# Nanobody binding at a halobacterial histone acetyltransferase

This site on a histone acetyltransferase from Halobacteria mixes carboxylates with aromatic side chains and a few basic groups. The chemical problem is to cover the nonpolar surface without stripping water from charges that then find no partner. The binder is a 114-residue nanobody.

Target sequence: MTRRLPLPDVRPTQLYISSEKLEGVLDWFDFDEPNGDPLPAFEHEGTWYLSDGHTRAVAAVLAGAETLQIRRDEHVREEYDFDAYLTCIEWCDDAGVETVRDLIGRVVEPETFEERWSERCQSIHE

Starting nanobody: QVQLVESGGGLVQAEGSLRLSCLVSGDDISDDAMGWYRQAPGKQREFVARINAIGTTIYADSVRGRFTISKDNSKKTLYLQMGSLQPEDTAVYYCRLESYYDYWGQGTQVTVSS

Co-folded model of the target and the binder:
């Protein structure tokens, strides 16, 4: 199922954006149609959260999008991922990252992304 | 332009091991889900393993405990370590990248002889 939600109604689960990934996305991104394929998301306690596609979401915001198109990510609830995403939600809450727009100031170089995000996420699973 | 190239397949005896690699060019993979799928002759492509955007790993029941998926973001490479291989694991193995589009590699053949 696909939904179009206002930007504030879709919350991130990622604290940073890789500058290399953003550059790669911007090379092919359609700025005239910023809500291309729906972004994967899940609903928890009445709120929608992105499970993936944060860099595409940032690109959409940079292109002036006021809404995001999302689809339900069935893997999050069916595949035991959910506890890890709850941890990511807590990290975003603690850091004041409440909307995708808050990620614009959190674009970092790939080495910093690996150190501050990827390795942190890996620690959940150890 | 995003491309996925699998390697590391080959012929191996039962109970042997192989390590598959999938090199991604044209994109940063650090926050994308990726996975391995396989297709035996005359069968539909089936799920093998997935690592999601935050590093959670998921395995098909038939491979759990024998296969390990991992990803090295700096090398833009996805791995599948396959152990305790059996003839039933014989298939073409495909890498998948879940980015803006679903991207697939061309596949690498794994053949397990008894």
């Amino acid at each position: 199922m696909t939904r179009r939600l206002p930007l504030p109604d879709v919350r991130p689960t990622q604290l940073y954006i890789s500058s290399e990934k953003l550059e790669g996305v911007l090379d092919w991104f359609d700025f005239d149609e910023p809500n291309g394929d729906p972004l994967p998301a899940f609903e928890h306690e009445g709120t929608w959260y992105l499970s993936d596609g944060h860099t595409r979401a940032v690109a959409a915001v940079l292109a002036g999008a006021e809404t995001l198109q999302i689809r339900r990510d069935e893997h999050v609830r069916e595949e035991y991922d959910f506890d890890a995403y709850l941890t990511c939600i807590e990290w975003c809450d603690d850091a004041g990252v409440e909307t995708v727009r808050d990620l614009i100031g959190r674009v970092v170089e790939p080495e910093t992304f690996e150190e501050r995000w990827s390795e942190r996420c890996q620690s959940i699973h150890e | 332009q995003v491309q996925l190239v699998e390697s590391g397949g080959g012929l191996v005896q039962a109970e042997g091991s192989l390590r598959l690699s999938c090199l991604v060019s044209g994109d940063d993979i650090s926050d994308d889900a990726m996975g391995w799928y396989r297709q035996a002759p005359g069968k539909q492509r089936e799920f093998v393993a997935r690592i999601n955007a935050i590093g959670t790993t998921i395995y098909a029941d038939s491979v759990r405990g024998r296969f390990t998926i991992s990803k090295d973001n700096s090398k833009k490479t996805l791995y599948l370590q396959m152990g305790s291989l059996q003839p039933e694991d014989t298939a073409v193995y495909y890498c998948r990248l879940e980015s803006y589009y679903d991207y697939w590699g061309q596949g690498t053949q794994v053949t397990v002889s008894s």

Residues are numbered sequentially along each chain, not by an antibody scheme. At the start, CDR1 lies around target K21, CDR2 reaches from target E79 to H125, and CDR3 meets target K21, W28 and R56. Each mutant is made from the working design, the best so far, and compared with it. All structures and binding effects here are computed, and would need experiments to confirm them.

## CDR2 and the facing helices

The A53S+G55F mutant, altered in CDR2, is predicted to bind more strongly than the starting design. Binder G55 only grazes target H125, whereas F55 lies against target S118, C121 and Q122 and hydrogen bonds to H125 through its backbone. S53 stays as peripheral as the alanine. Binder N52 gains a hydrogen bond to target Y85, while binder T56 loses its bonds to H125. Covering helix surface with a ring plausibly explains the gain, although neither mutation is tested alone. Both enter the working design.

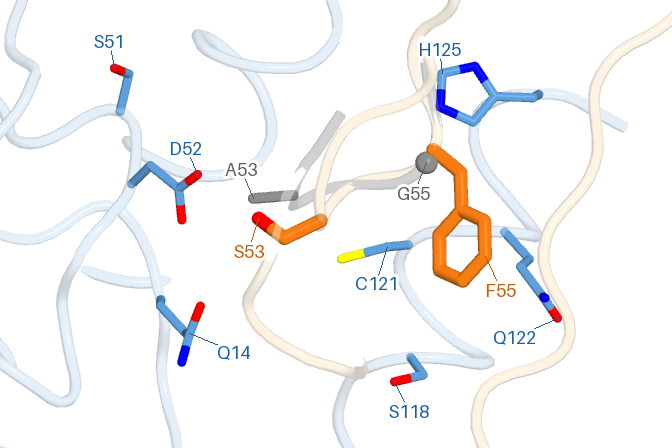
A53S+G55F near target Q14, S118, C121, Q122 and H125, with old side chains gray, new ones orange and target residues blue. Only one of the repeated predictions is pictured each time, with dashes for its possible hydrogen bonds; the description keeps to bonds found in a majority of the models.

For T57D in CDR2, the predicted effect on binding is unfavorable. Both side chains only skim target E79 and Y80, but binder N73 loses its packing against target E114, as does binder Y100 against target D37. An added carboxylate near E79 may be repelled. T57 stays.

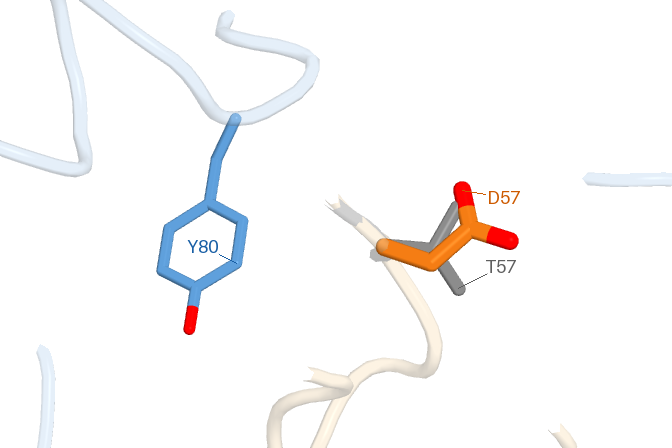
T57D beside target Y80.

With I54M in CDR2, predicted engagement with the target fades sharply. Binder I54 nestles among target A84, Y85, C88 and C121. Methionine keeps Y85, C88 and the backbone hydrogen bond to target H125, but lets go of A84 and C121. This pocket seems to suit a compact, branched side chain better than a long, flexible one, even when both are hydrophobic.

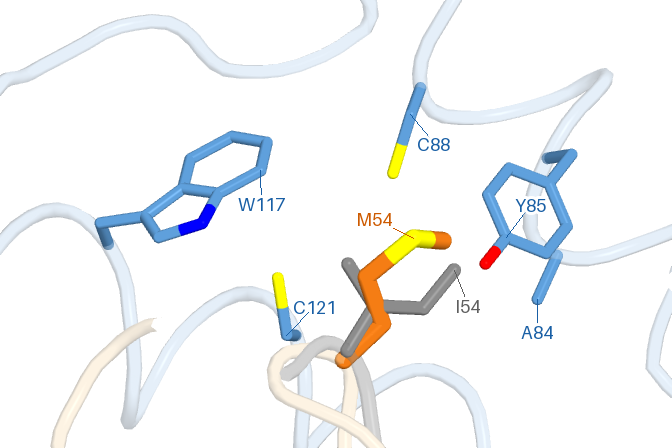
I54M among target A84, Y85, C88, W117 and C121.

## The CDR1 acids and the flanks of CDR2

The CDR1 mutant D28W looks like a worse binder than the working design in the model. Despite the nearby charge of target E20, binder D28 packs against E20 and K21, hydrogen bonds to target S18, and bonds to K21 through its backbone. Tryptophan finds no lasting contact, and the salt bridge from binder D27 to K21 also goes. New contacts from binder D31 and S53 apparently cannot compensate.

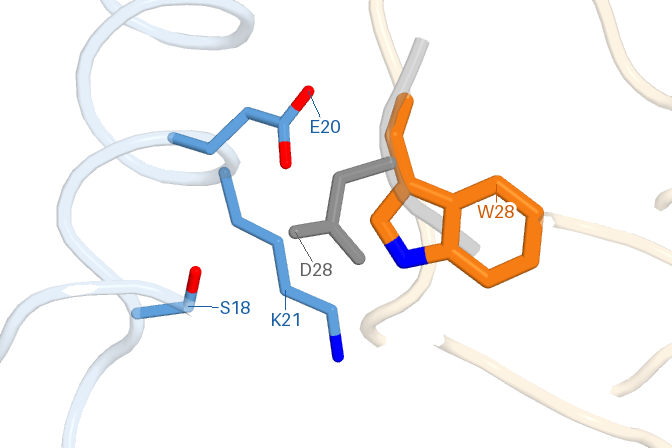
D28W with target S18, E20 and K21.

I58L, in CDR2, is predicted to bind no differently from the working design. Leucine rests on target H75, E79 and Y80 just as isoleucine does, which suggests that this patch cares little where the side chain branches. The mutation is not carried forward.

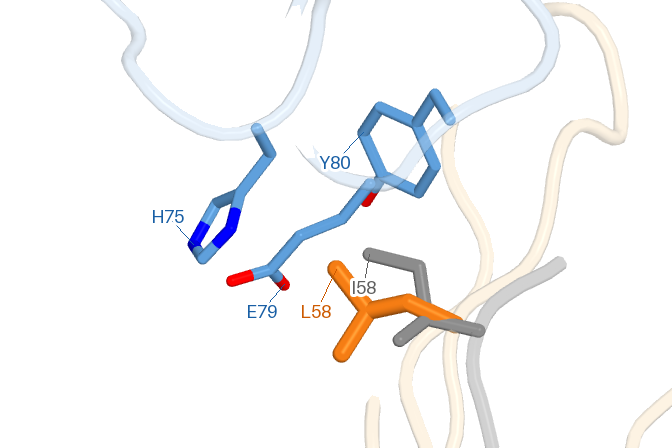
I58L with target H75, E79 and Y80.

For N52F+T57V in CDR2, the computed effect is strongly unfavorable. In the working design, binder N52 packs against target Y80 and hydrogen bonds to target Y85, while T57 is peripheral. The mutant cannot be placed reliably on the target, so its contacts are unknown. Replacing a small hydrogen-bonding amide with a bulky ring is a plausible cause, but valine may share the blame.

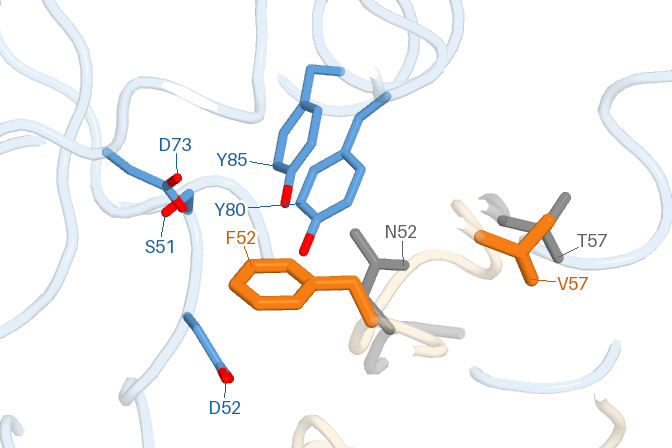
N52F+T57V with target S51, D52, D73, Y80 and Y85.

With D31V in CDR1, modelled engagement weakens. Valine keeps the packing against target K21, adds target F113, and removes a negative charge from beside target D52. However, it gives up the aspartate's hydrogen bonds to target T55, and binder D28 loses its backbone bond to K21. These polar bonds appear to be worth more than the relief from repulsion.

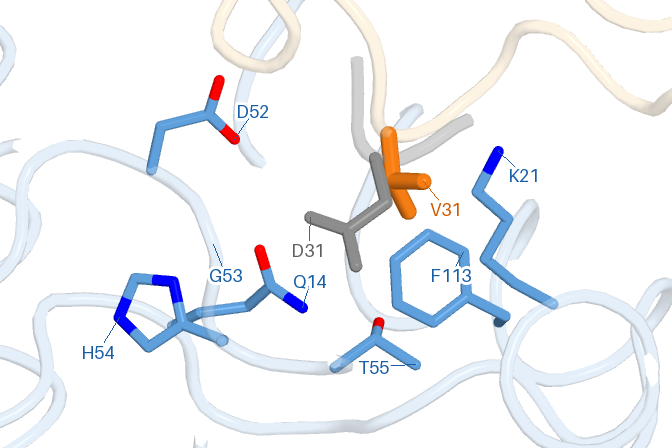
D31V with target K21, D52, T55 and F113.

The CDR2 mutant T57G looks like a poorer binder in the prediction. Threonine's faint contact with target E79 and Y80 disappears, and binder Y100 leaves target D37. That second loss also occurs in the neutral I58L, so the contacts explain little. Since aspartate also does worse here, a β-branched residue may help hold the strand in shape.

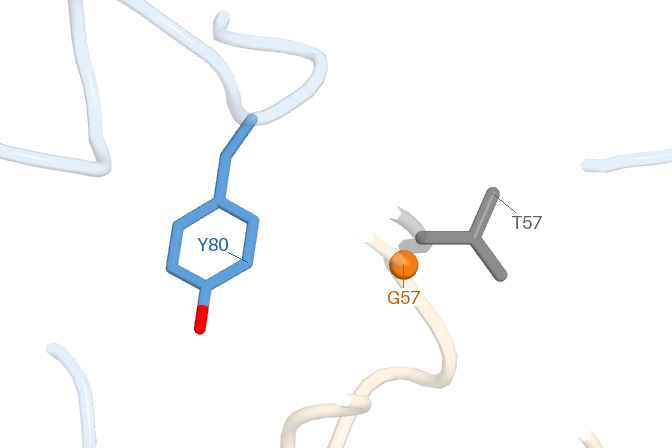
T57G beside target Y80.

D28Y, in CDR1, is predicted to be a weaker binder than the working design. Like tryptophan, tyrosine abandons target S18, E20 and K21 without settling elsewhere. Binder D32 also switches its salt bridge from target K21 to target R56. A large ring seems unable to reproduce the close polar fit of aspartate.

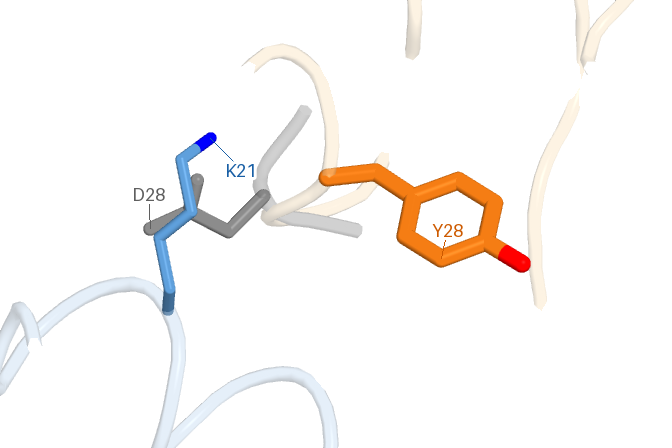
D28Y near target K21, with the old binder laid onto the new pose.

## The CDR2 turn and the partners of target K21

For T56S+S99D, in CDR2 and CDR3, the predicted effect is neutral. Binder T56 touches target Y80, D81 and H125, of which serine keeps only Y80. Binder D99 replaces a hydrogen bond to target K21 with a salt bridge, and binder Y101 gains contact with target W28. A loss and a gain may cancel, or both may be small. Neither mutation is kept.

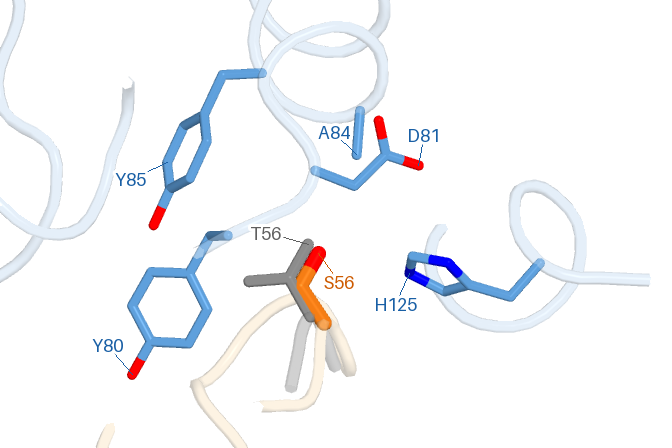
T56S with target Y80, D81 and H125.

With T56D in CDR2, predicted engagement intensifies. Aspartate preserves threonine's packing against target Y80, D81 and H125 and adds a hydrogen bond to the D81 backbone. An acid beside another acid might seem costly, but a backbone NH is a good partner for a carboxylate, and that bond probably outweighs any repulsion. T56D joins A53S+G55F in the working design.

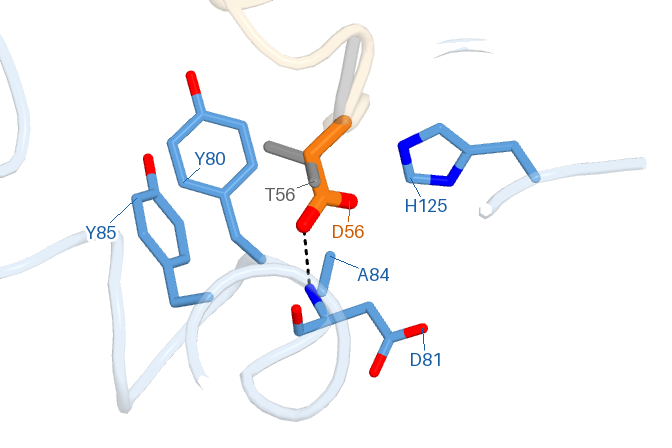
T56D with target Y80, D81 and H125.

The CDR1 mutant D32P looks like a worse binder in the model. The aspartate's salt bridge to target K21 is gone, and proline merely brushes target D52. The nanobody shifts, breaking the links from binder D27 to K21 and from binder D28 to target S18. New salt bridges form from binder D31 to K21 and from binder R50 to target E79. Both the missing charge and proline's constrained backbone could contribute to the decline.

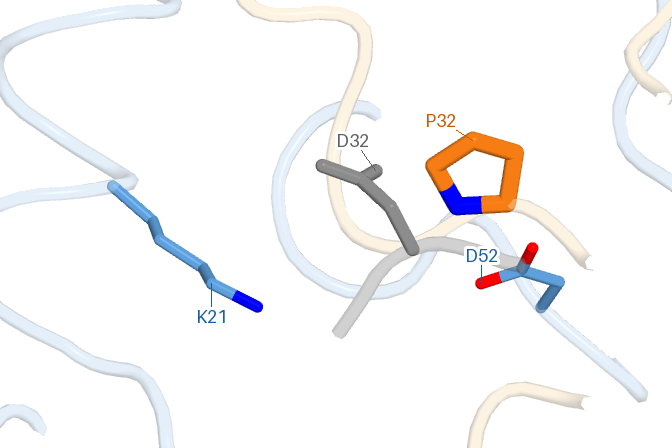
D32P with target K21 and D52.

The CDR2 mutant S53F+D56S is predicted to bind more weakly than the working design. Where S53 hardly reaches the target, F53 presses against target Q14, S51, H54, Y85 and W117. Binder S56 keeps the bond to the target D81 backbone but loses packing against D81 and H125. The cost could come from that loss or from crowding polar groups with a ring. Either way, broader contact at one position does not guarantee a better design.

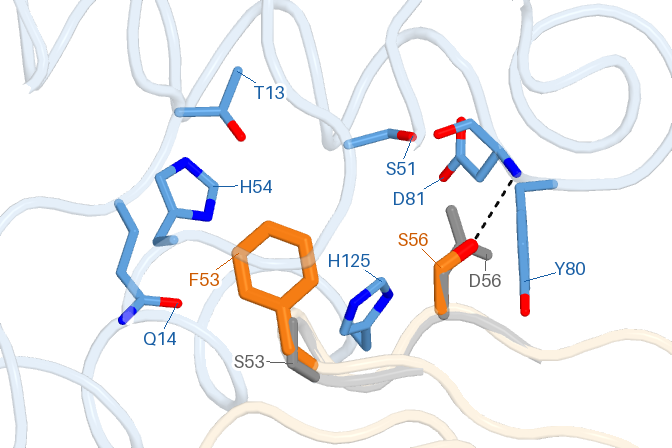
S53F+D56S with target Q14, S51, H54, Y80, D81 and H125.

For S53L+T57I in CDR2, the computed effect on binding is neutral. Leucine comes to rest against target D52, a charged partner that offers a hydrocarbon little. Isoleucine, like threonine, scarcely meets target Y80, and its tolerance here fits the idea that binder position 57 prefers β-branching. The working design is unchanged.

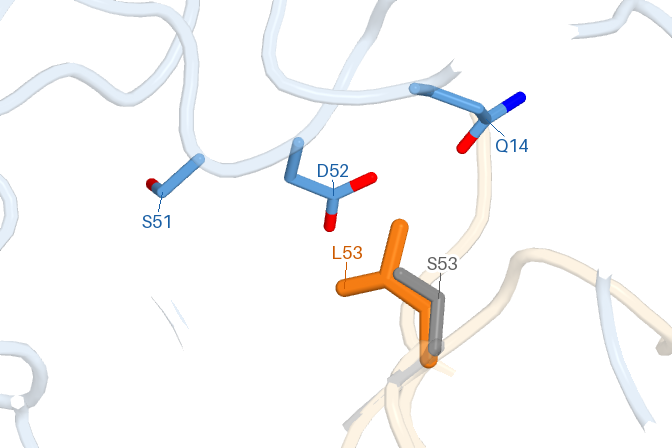
S53L with target Q14, S51 and D52.

With I54W in CDR2, predicted engagement falls steeply. No dependable arrangement of the complex emerges, so there are no new contacts to compare. The indole is probably too large for the space that isoleucine fills among target A84, Y85, C88 and C121. Together with I54M, this points to a pocket that selects for shape.

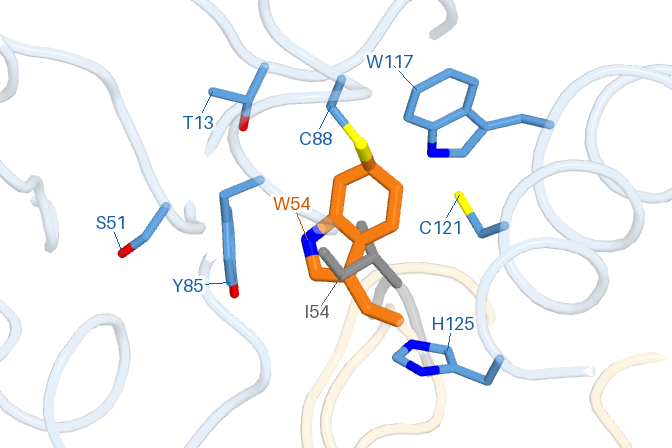
I54W with target Y85, C88, W117, C121 and H125.

## The aromatic patches and the CDR1 edge

The CDR3 mutant Y100H looks like neither a better nor a worse binder in the model. Tyrosine spans target V25, W28 and R56, while the smaller histidine keeps only W28. Hydrogen bonds from binder D28 to target S18 and from binder S99 to target K21 also lapse. A ring against W28 may suffice, though the contacts do not show why the losses cost so little. Y100 stays.

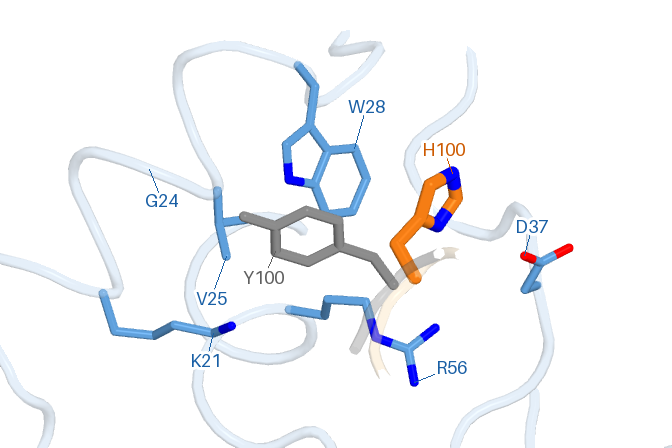
Y100H with target K21, V25, W28 and R56.

D28G, in CDR1, is expected to bind more weakly than the working design. Glycine holds none of the contacts with target S18, E20 and K21. Binder D27 also loses its salt bridge to K21, and binder Y100 parts from target R56. Because removing the side chain hurts as enlarging it does, the common cause is likely the missing aspartate rather than bulk alone.

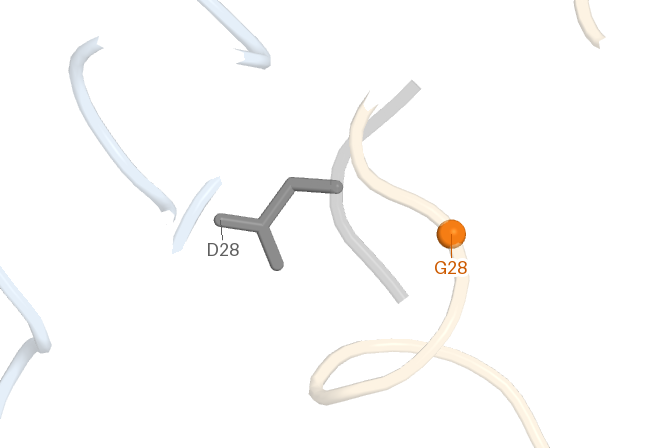
D28G, with the old binder laid onto the new pose and no target residue near enough to draw.

For I58F in CDR2, the predicted effect is favorable. Phenylalanine gives up target H75 but stays against target E79 and Y80, and binder R50 gains a salt bridge to E79. A flat ring may pair with Y80 better than isoleucine or leucine does, and may help position the arginine. The mutation is kept.

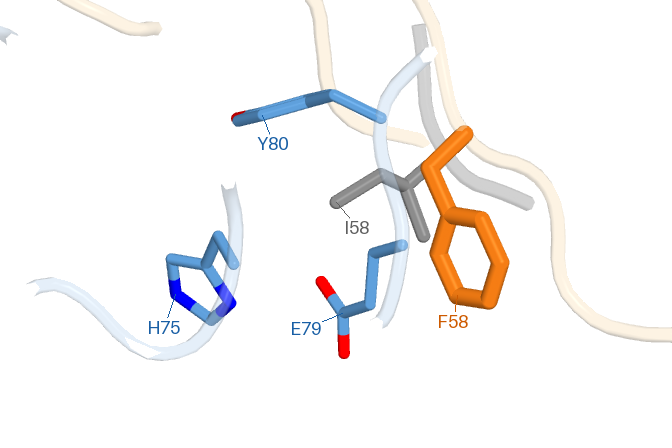
I58F with target H75, E79 and Y80.

## The whole interface

The best design carries A53S+G55F+T56D+I58F, all in CDR2. It is predicted to bind far better than the starting nanobody, and its interface is modelled with confidence.

Final sequence: QVQLVESGGGLVQAEGSLRLSCLVSGDDISDDAMGWYRQAPGKQREFVARINSIFDTFYADSVRGRFTISKDNSKKTLYLQMGSLQPEDTAVYYCRLESYYDYWGQGTQVTVSS

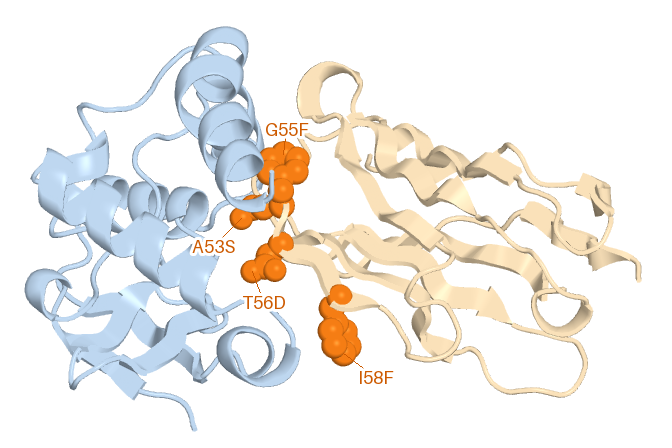
The final complex, with the target pale blue, the binder pale orange and side chains that differ from the start as orange spheres.

The predictions favor a closely fitted CDR2. Binder position 54 wants isoleucine in the pocket formed by target A84, Y85, C88 and C121. Around it, they favor aspartate at 56 to reach the target D81 backbone, phenylalanine at 58 against target Y80, and phenylalanine at 55 along target S118 and Q122, the last tested only with serine at 53. Binder N52 is best left to bond with target Y85, and position 57 seems to need a β-branched residue despite its minimal contact.

In CDR1, the predictions favor keeping the aspartates at 28, 31 and 32, which join binder D27 around target K21 and reach target S18 and T55. Binder position 100 accepts tyrosine or histidine against target W28. Framework N73 and K76 add polar contacts whose importance is untested. The changes to avoid are longer or bulkier side chains at binder position 54, glycine or aspartate at 57, and aromatic, nonpolar or glycine replacements for the CDR1 acids.